# Side chain by side chain: a minibinder for a Thauera regulator

Our target was a winged helix family two-component transcriptional regulator from *Thauera*.

Target sequence: MNMTTLHIAIVEDNDDLRDNFEFFLRSKGHIVWGAASAESFRRQRQVTRTDIALVDLGLPGDDGLSIIRELQAEPTCGLIVITARGEMQTRLEAMSAGADHYLVKPVDLRELYVTIEATWRRLSASPKPSLPRNDETLAAEAGQLWRYNPSERTLTAPNNCQLPLSNTENRLIDLLTAHAGELLPKPQLLHALYSGEDTSDFHRVEVVLNRLRQKARQLGLMLPIRAVFGKGLVFAARCSRAKP

Starting binder: NNYISGLTEDQEMELFQVTFNLVKAVKKDPGAKERLRREALADLRKKLGADISAEVFKEAAGDMEMMLEEALQ

Folding the sequences together gives this model.
């Protein structure tokens, strides 16, 4: 099974549509961020890794085309355009500006998924220039770097709030942060937490995760741990790890 | 790989839709979370159909529960 976790940006001013796309792509194991405006996208793009951008041409004014032209002028990611049916001139402009693919509203989520995979396959075969910064430095500058200390059993949020970990929680976080940004399959999670026990019941991992989330919530923290339907978990953030 | 290996792509899309609708409903009415969760489980059972095993359903429901808790943090 060939699973690559991608960093996907969604530029869409309709909240419901943006939420639906984000929820769907996260459920497929991707790290997803949304922007409701061109301004928000430009600001966040500077500090967040982006492999593929989904841009709605329906943004106010010419903002959709403006983003497309900016991405083409400095091509650092794949570009998928979302357009309303029947906008022939706008589609020609998007194609001329260098969109990798386009999708016509209403967007079929299965088509979206296949289009993202096809776009990434093309990009992986034909290297593009990338931003030259170290990902941990970029995340720290944006206030998005997590820090894990296995010997102290603490996970520190970007705002410096420390989350103490129980023994089992520490083993879960140790595994997840060692593979940050990568999908960890359910069997591997079960093995890491319960290798000496005769069980295939993933619910045991769910209980640990829920306890950890409740602890984080009491501290006002949102853990960047994402569930992937049928597959496992991903630590969807950058994390530096202290040496024991 | 045995986790949710018994669902078709159509059934996975049903799981997604039931889960997404549950999250939206709970965000609109957090006090009804337990009732909405029970209703979503019943809906999921109906939509996935009788052909799937109890273990496959338990795993799908578990995935729905994890996604709900993730979305509510």
């Amino acid at each position: 099974m060939n699973m690559t976790t991608l960093h996907i940006a969604i530029v869409e001013d309709n909240d419901d549509l943006r939420d639906n796309f984000e929820f769907f792509l996260r459920s497929k194991g991707h790290i997803v961020w949304g922007a409701a405006s061109a301004e928000s996208f430009r600001r966040q793009r500077q500090v967040t890794r982006t492999d593929i951008a989904l841009v709605d041409l329906g943004l106010p004014g010419d903002d959709g085309l403006s983003i497309i032209r900016e991405l083409q002028a400095e091509p650092t990611c794949g570009l998928i355009v979302i357009t309303a049916r029947g906008e022939m001139q706008t589609r020609l402009e998007a194609m001329s500006a260098g969109a990798d693919h386009y999708l016509v509203k209403p967007v079929d989520l299965r088509e979206l998924y296949v289009t993202i995979e096809a776009t990434w396959r093309r990009l992986s075969a034909s290297p593009k220039p990338s931003l030259p910064r170290n990902d941990e430095t970029l995340a720290a500058e944006a206030g998005q770097l997590w820090r894990y200390n296995p010997s102290e059993r603490t996970l520190t949020a970007p705002n410096n709030c420390q989350l103490p970990l129980s023994n089992t929680e520490n083993r879960l976080i140790d595994l997840l942060t060692a593979h940050a940004g990568e999908l960890l399959p359910k069997p591997q999670l079960l093995h890491a937490l319960y290798s000496g026990e005769d069980t295939s019941d993933f619910h045991r991992v769910e209980v640990v995760l829920n306890r950890l989330r409740q602890k984080a919530r009491q501290l006002g923290l949102m853990l960047p741990i994402r569930a992937v339907f049928g597959k496992g978990l991903v630590f969807a953030a950058r994390c530096s790890r202290a040496k024991p | 790989n045995n986790y949710i290996s018994g669902l078709t792509e159509d059934q996975e899309m049903e799981l997604f839709q039931v889960t997404f609708n549950l999250v939206k409903a709970v965000k609109k009415d957090p006090g009804a979370k337990e009732r909405l969760r029970r209703e979503a489980l019943a809906d999921l059972r109906k939509k996935l159909g009788a052909d799937i095993s109890a273990e496959v359903f338990k795993e799908a429901a578990g995935d729905m529960e994890m996604m709900l808790e993730e979305a509510l943090q």

Nothing was measured in a lab: both the structures and the effect of each mutation were computed predictions.

## The middle of helix 3

We began with G62A, at a binder glycine that only grazed the target's E206. The mutation was expected to hurt, so the starting design remained our reference, the best so far. The variant had no reliable pose; perhaps there was little room for a methyl group.

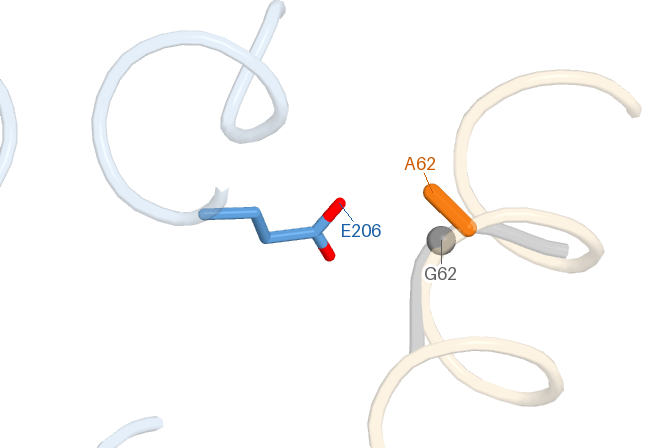
G62A near the target's E206, with the old side chain in gray, the new in orange and target residues in blue. Each close-up shows one of several predicted models, with close polar atoms joined by dashes; some don't hold up in repeat predictions, and the text doesn't count them.

Round two tried M64Y, where methionine had brushed the target's F229. Predicted affinity fell. The binder could not be placed with confidence, leaving no contacts to explain why.

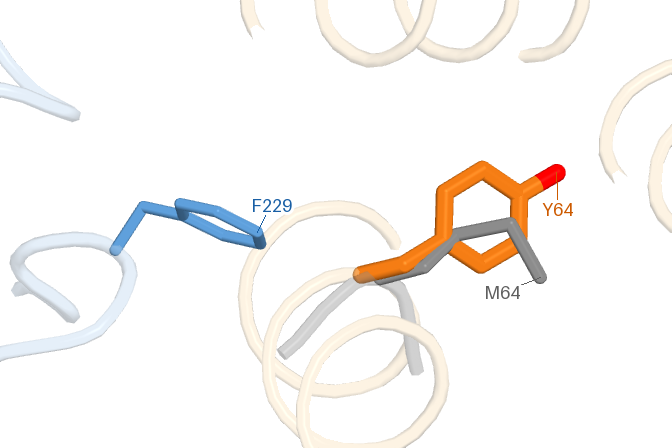
M64Y beside the target's F229.

## Helix 1 and the charge at binder position 58

Round three combined F20M, V23I and K58Y. In the binder's helix 1, F20 had rested against target N20 and F23, and V23 against that same F23; in helix 3, K58 had formed a salt bridge with target D201. The trio came out behind in the prediction. Its pose was uncertain, and no single mutation could be blamed.

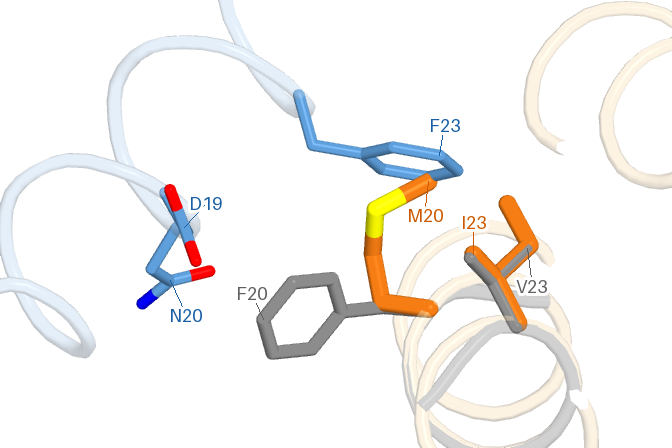
F20M and V23I laid onto the earlier pose, with target D19, N20 and F23.

Next, K58H changed only the lysine paired with target D201. Predicted affinity stayed about level, and the reference kept lysine. Histidine hydrogen-bonded to the same aspartate, suggesting that a polar contact could stand in for the salt bridge.

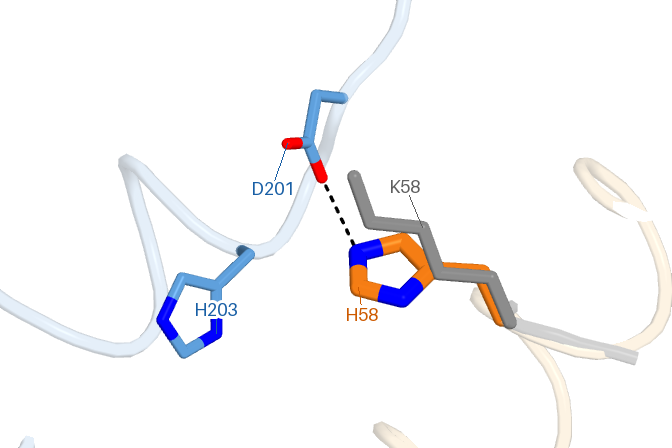
K58H with the target's D201 and H203.

Round five took F20M alone, replacing the ring that lay against target N20 and F23. It was expected to hurt. No dependable pose emerged, but a flexible chain was plausibly a poor substitute for a flat aromatic face.

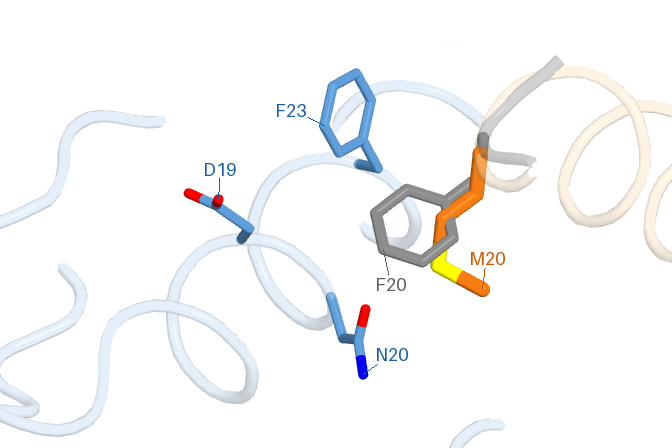
F20M facing target D19, N20 and F23.

## The pocket around binder position 16

Round six was F16Y, at a helix 1 ring nestled among the target's F23, F24, L109 and F229. Predicted affinity rose sharply, and this became the reference. Tyrosine kept those hydrophobic neighbors and added hydrogen bonds to the side chain and backbone of target N20. The hydroxyl probably anchored a ring that already fitted.

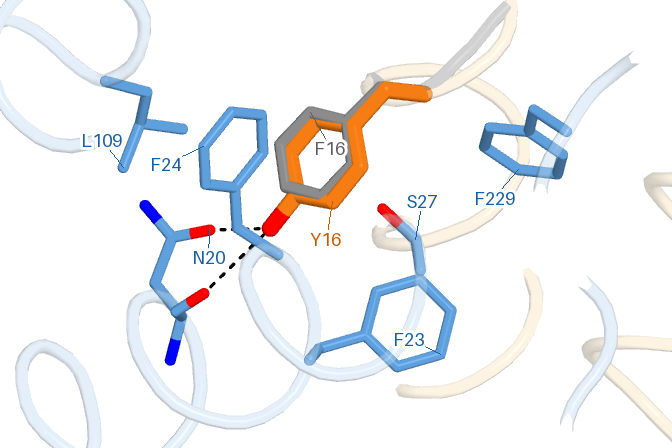
F16Y among target N20, F23, F24, S27, L109 and F229.

Then Y16S exchanged that tyrosine, with its hydrophobic contacts and bonds to target N20, for serine. The variant came out far behind in the prediction, without a trustworthy pose. A hydroxyl was presumably of little use without a ring to fill the pocket and give it reach.

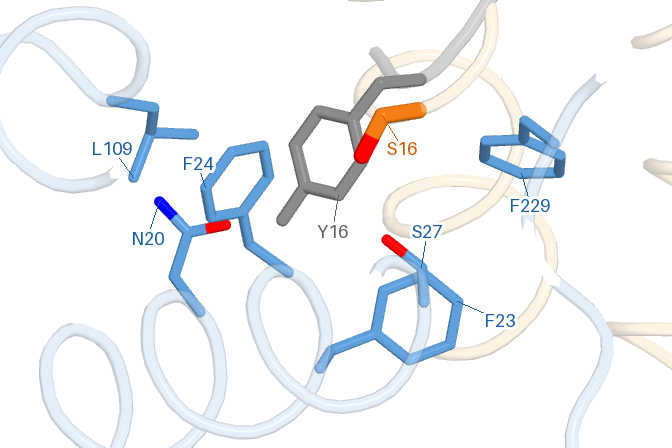
Y16S among target N20, F23, F24, S27, L109 and F229.

## Toward the binder's two ends

In round eight, E70V replaced a helix 3 glutamate that formed salt bridges with target R213 and R226 and a hydrogen bond to the backbone of target A227. It was expected to hurt badly. Valine merely touched R213, and binder E69 lost its bridge to target R217. New contacts, from binder M66 to target L233 and binder Q73 to target R213, apparently could not replace an acid between two arginines.

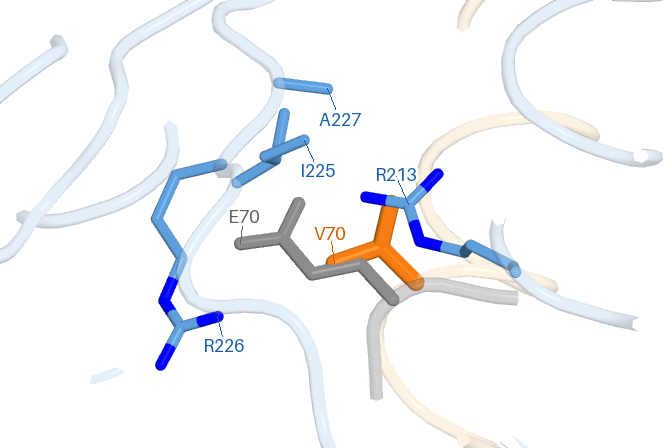
E70V with target R213, I225, R226 and A227.

N1P altered the binder's first residue, which had no steady target partner. The prediction hardly moved, so asparagine stayed. Proline did lean on target Y113, but that contact at the chain's tip seemed to add little.

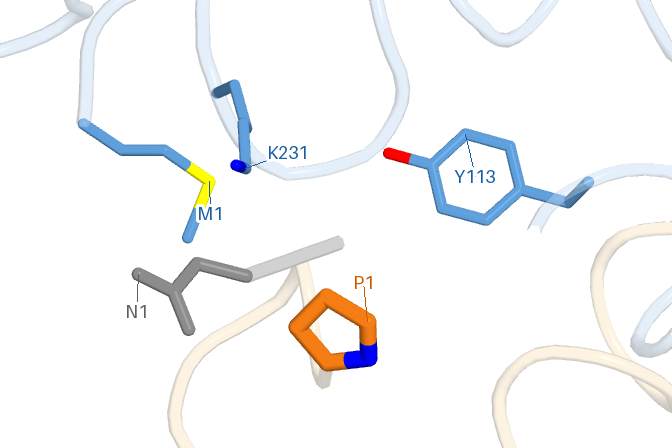
N1P near target M1, Y113 and K231.

## Helix 1 along the target's F23

Round ten tested F20T, where the binder's ring now touched target D19, N20 and F23. Predicted affinity fell steeply. Threonine reached only F23, and the losses spread: binder M13 left target L109, binder Y16 lost its bond to the target's N20 backbone, and binder E69 parted from target R217. The ring may have helped seat the whole binder.

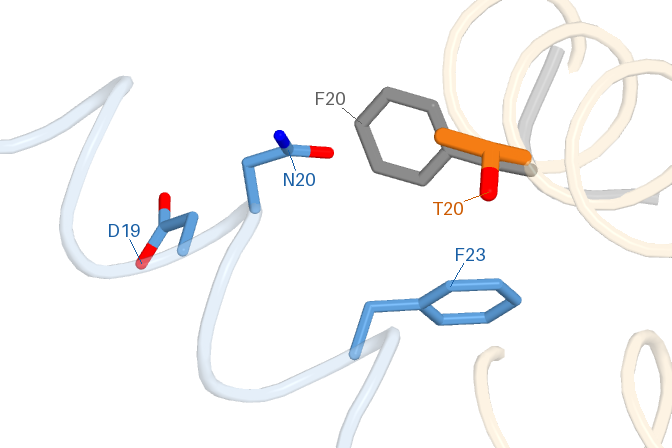
F20T beside target D19, N20 and F23.

Round eleven grouped E12K, T19A and F20I. Binder E12 had paired with target K28, T19 had touched target F23 and F229, and F20 had covered target D19, N20 and F23. Together they came out far behind in the prediction. The pose shifted: lysine found no steady partner, alanine just skimmed F229, and isoleucine kept only F23. Binder D10, M13 and Y16 also lost contacts. Charge reversal and thinner packing could both have contributed.

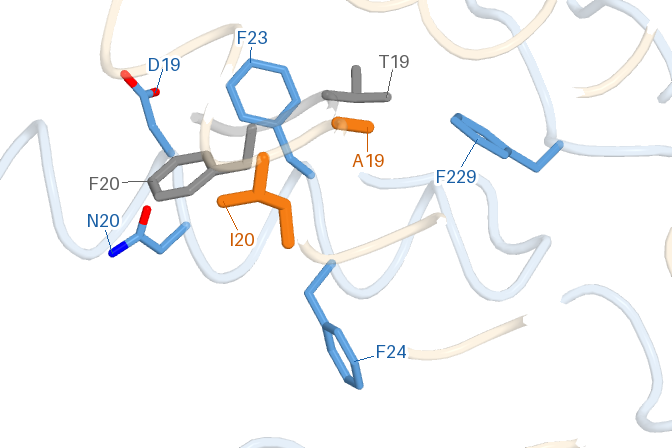
F20I and T19A with target D19, N20, F23, F24 and F229.

## The acids facing the target's K186

E59H replaced a helix 3 glutamate that lay against target K186 in a salt bridge. Here predicted affinity fell. Histidine still hydrogen-bonded to the lysine, but binder Y16 lost touch with target F229, and binder M67 with target A227. This site seemed to prefer a full negative charge.

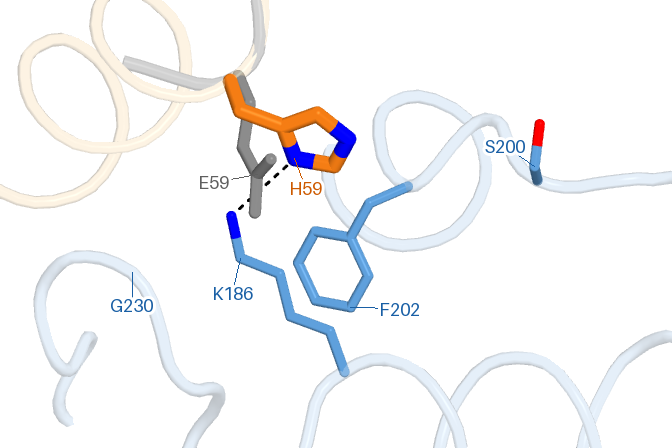
E59H with target K186, S200, F202 and G230.

Round thirteen joined F20T, D63E and Q73Y. Binder F20 had touched target D19, N20 and F23. D63 had bridged to target K186 and met F229 and the G230 backbone, close to the like-charged E206. Q73 had contacted target M222 and the L223 backbone. The combination was expected to hurt greatly, and its pose was unresolved. F20T had been very costly alone, so we learned little about its companions.

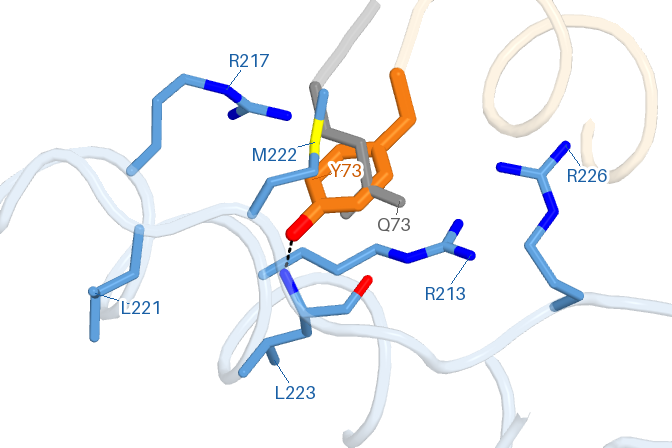
Q73Y with target R213, R217, L221, M222, L223 and R226.

## The polar edge beside binder position 20

Round fourteen made F20Y, again at the ring against target D19, N20 and F23. It came out ahead in the prediction and joined Y16 in the reference. Tyrosine stayed against N20 and F23 while hydrogen-bonding to D19 and the N20 backbone. Unlike methionine, threonine or isoleucine, it preserved the aromatic face, which likely let it add polar contacts without sacrificing fit.

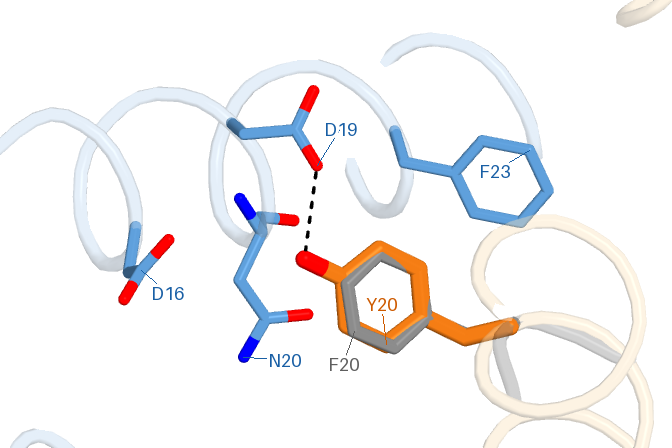
F20Y with target D16, D19, N20 and F23.

## The binder's N-terminal loop

I4M changed an isoleucine resting on target G230. Predicted affinity was essentially unchanged, and isoleucine stayed. Methionine made only glancing contact with G230, while binder M13 gained contact with target F24, possibly an even trade.

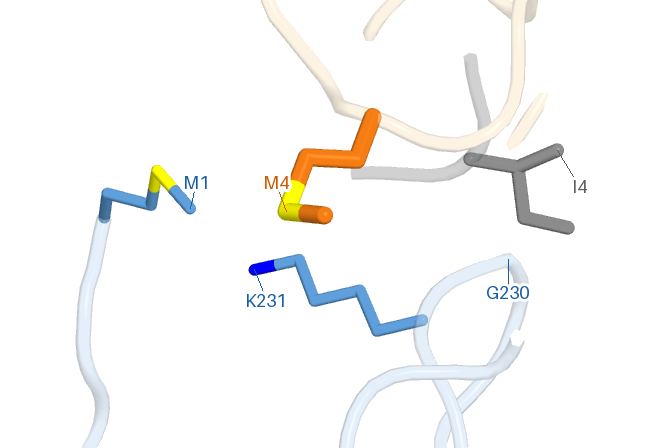
I4M, with the old binder laid onto the new pose, near target M1, G230 and K231.

## Farther along the helices

Round sixteen brought V23W, D43E and M66L. Binder V23 had touched target F23; D43, in helix 2, had no steady partner; and M66 had lain against target F202, E206 and A227. Predicted affinity rose, and all three entered the reference.

Tryptophan spanned target D19 and F23, while E43 remained uninvolved. Leucine traded target F202 for L209 and kept a backbone hydrogen bond to target R213. Binder K27 gained a bridge to target D19, and binder A71 met target F23, although binder Y20 lost its hydrogen bonds. Better packing at position 23 or 66 was a plausible cause, but neither mutation was tested alone.

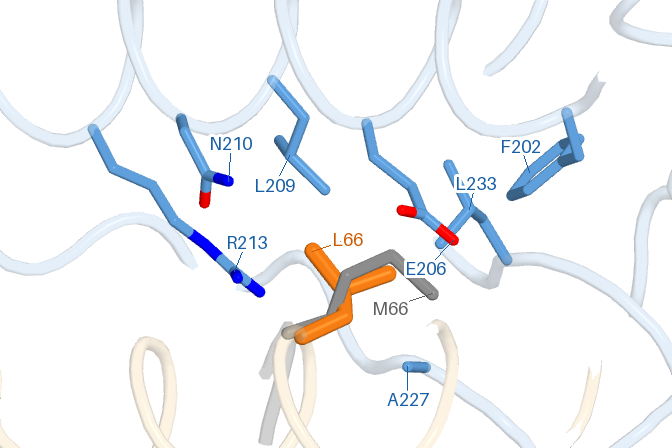
M66L among target F202, E206, L209, N210, R213, A227 and L233.

Then came W23I, K24H and A71Y. Binder W23 had covered target D19 and F23, K24 had bridged to target D16 and D19, and A71 had touched target F23. This set was expected to hurt severely, and it gave no reliable pose. A lost ring, a lost charge or crowding could each have been responsible.

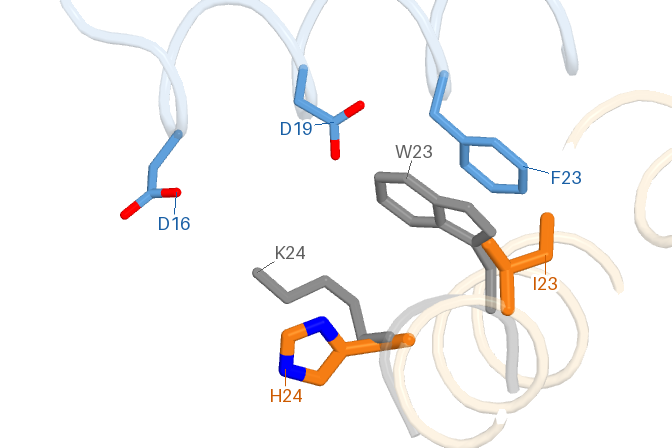
W23I and K24H facing target D16, D19 and F23.

Round eighteen tried V18I, at a helix 1 residue without steady target contact. It came out about even in the prediction, and valine stayed. Isoleucine found no partner either, which probably explained the indifference.

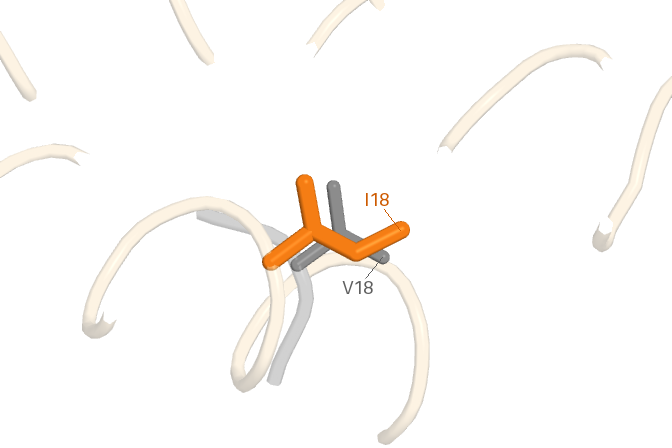
V18I, with no target residue close enough to draw.

## The interface as a whole

The best design came from round sixteen. It carried F16Y, F20Y, V23W, D43E and M66L, and finished far ahead of the start in predicted affinity, with a confidently modelled interface.

Final binder: NNYISGLTEDQEMELYQVTYNLWKAVKKDPGAKERLRREALAELRKKLGADISAEVFKEAAGDMELMLEEALQ

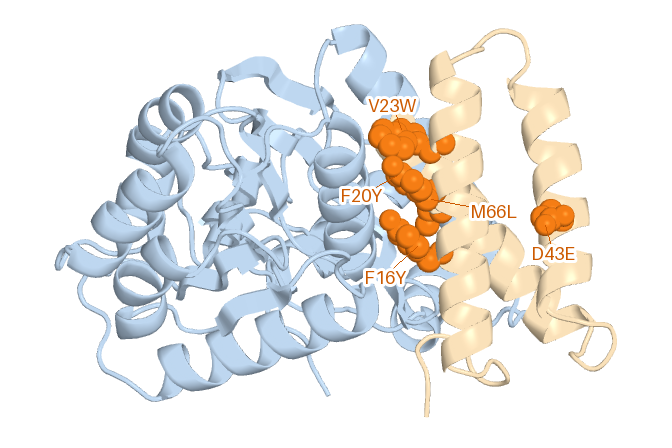
The final complex, with the target in pale blue, the binder in pale orange and side chains that differ from the start as orange spheres.

So what did this target want? On the binder's helix 1, the predictions favored aromatic rings with polar tips. Y16 filled the pocket of target F23, F24, L109 and F229 while bonding to N20. Position 20 also favored tyrosine, though its hydrogen bonds did not persist. Nearby, binder K24 and K27 met the acidic patch of target D16 and D19, but neither was tested alone.

On helix 3, the predictions favored acids opposite bases: binder E70 against target R213 and R226, and binder E59 against target K186. Position 58 accepted lysine or histidine. Binder W23 and L66 offered hydrophobic packing, with support only as part of a combination.

The changes to avoid, by these predictions, were removing the rings at binder positions 16 and 20, giving up the acids at 59 and 70, and introducing alanine at 62 or tyrosine at 64.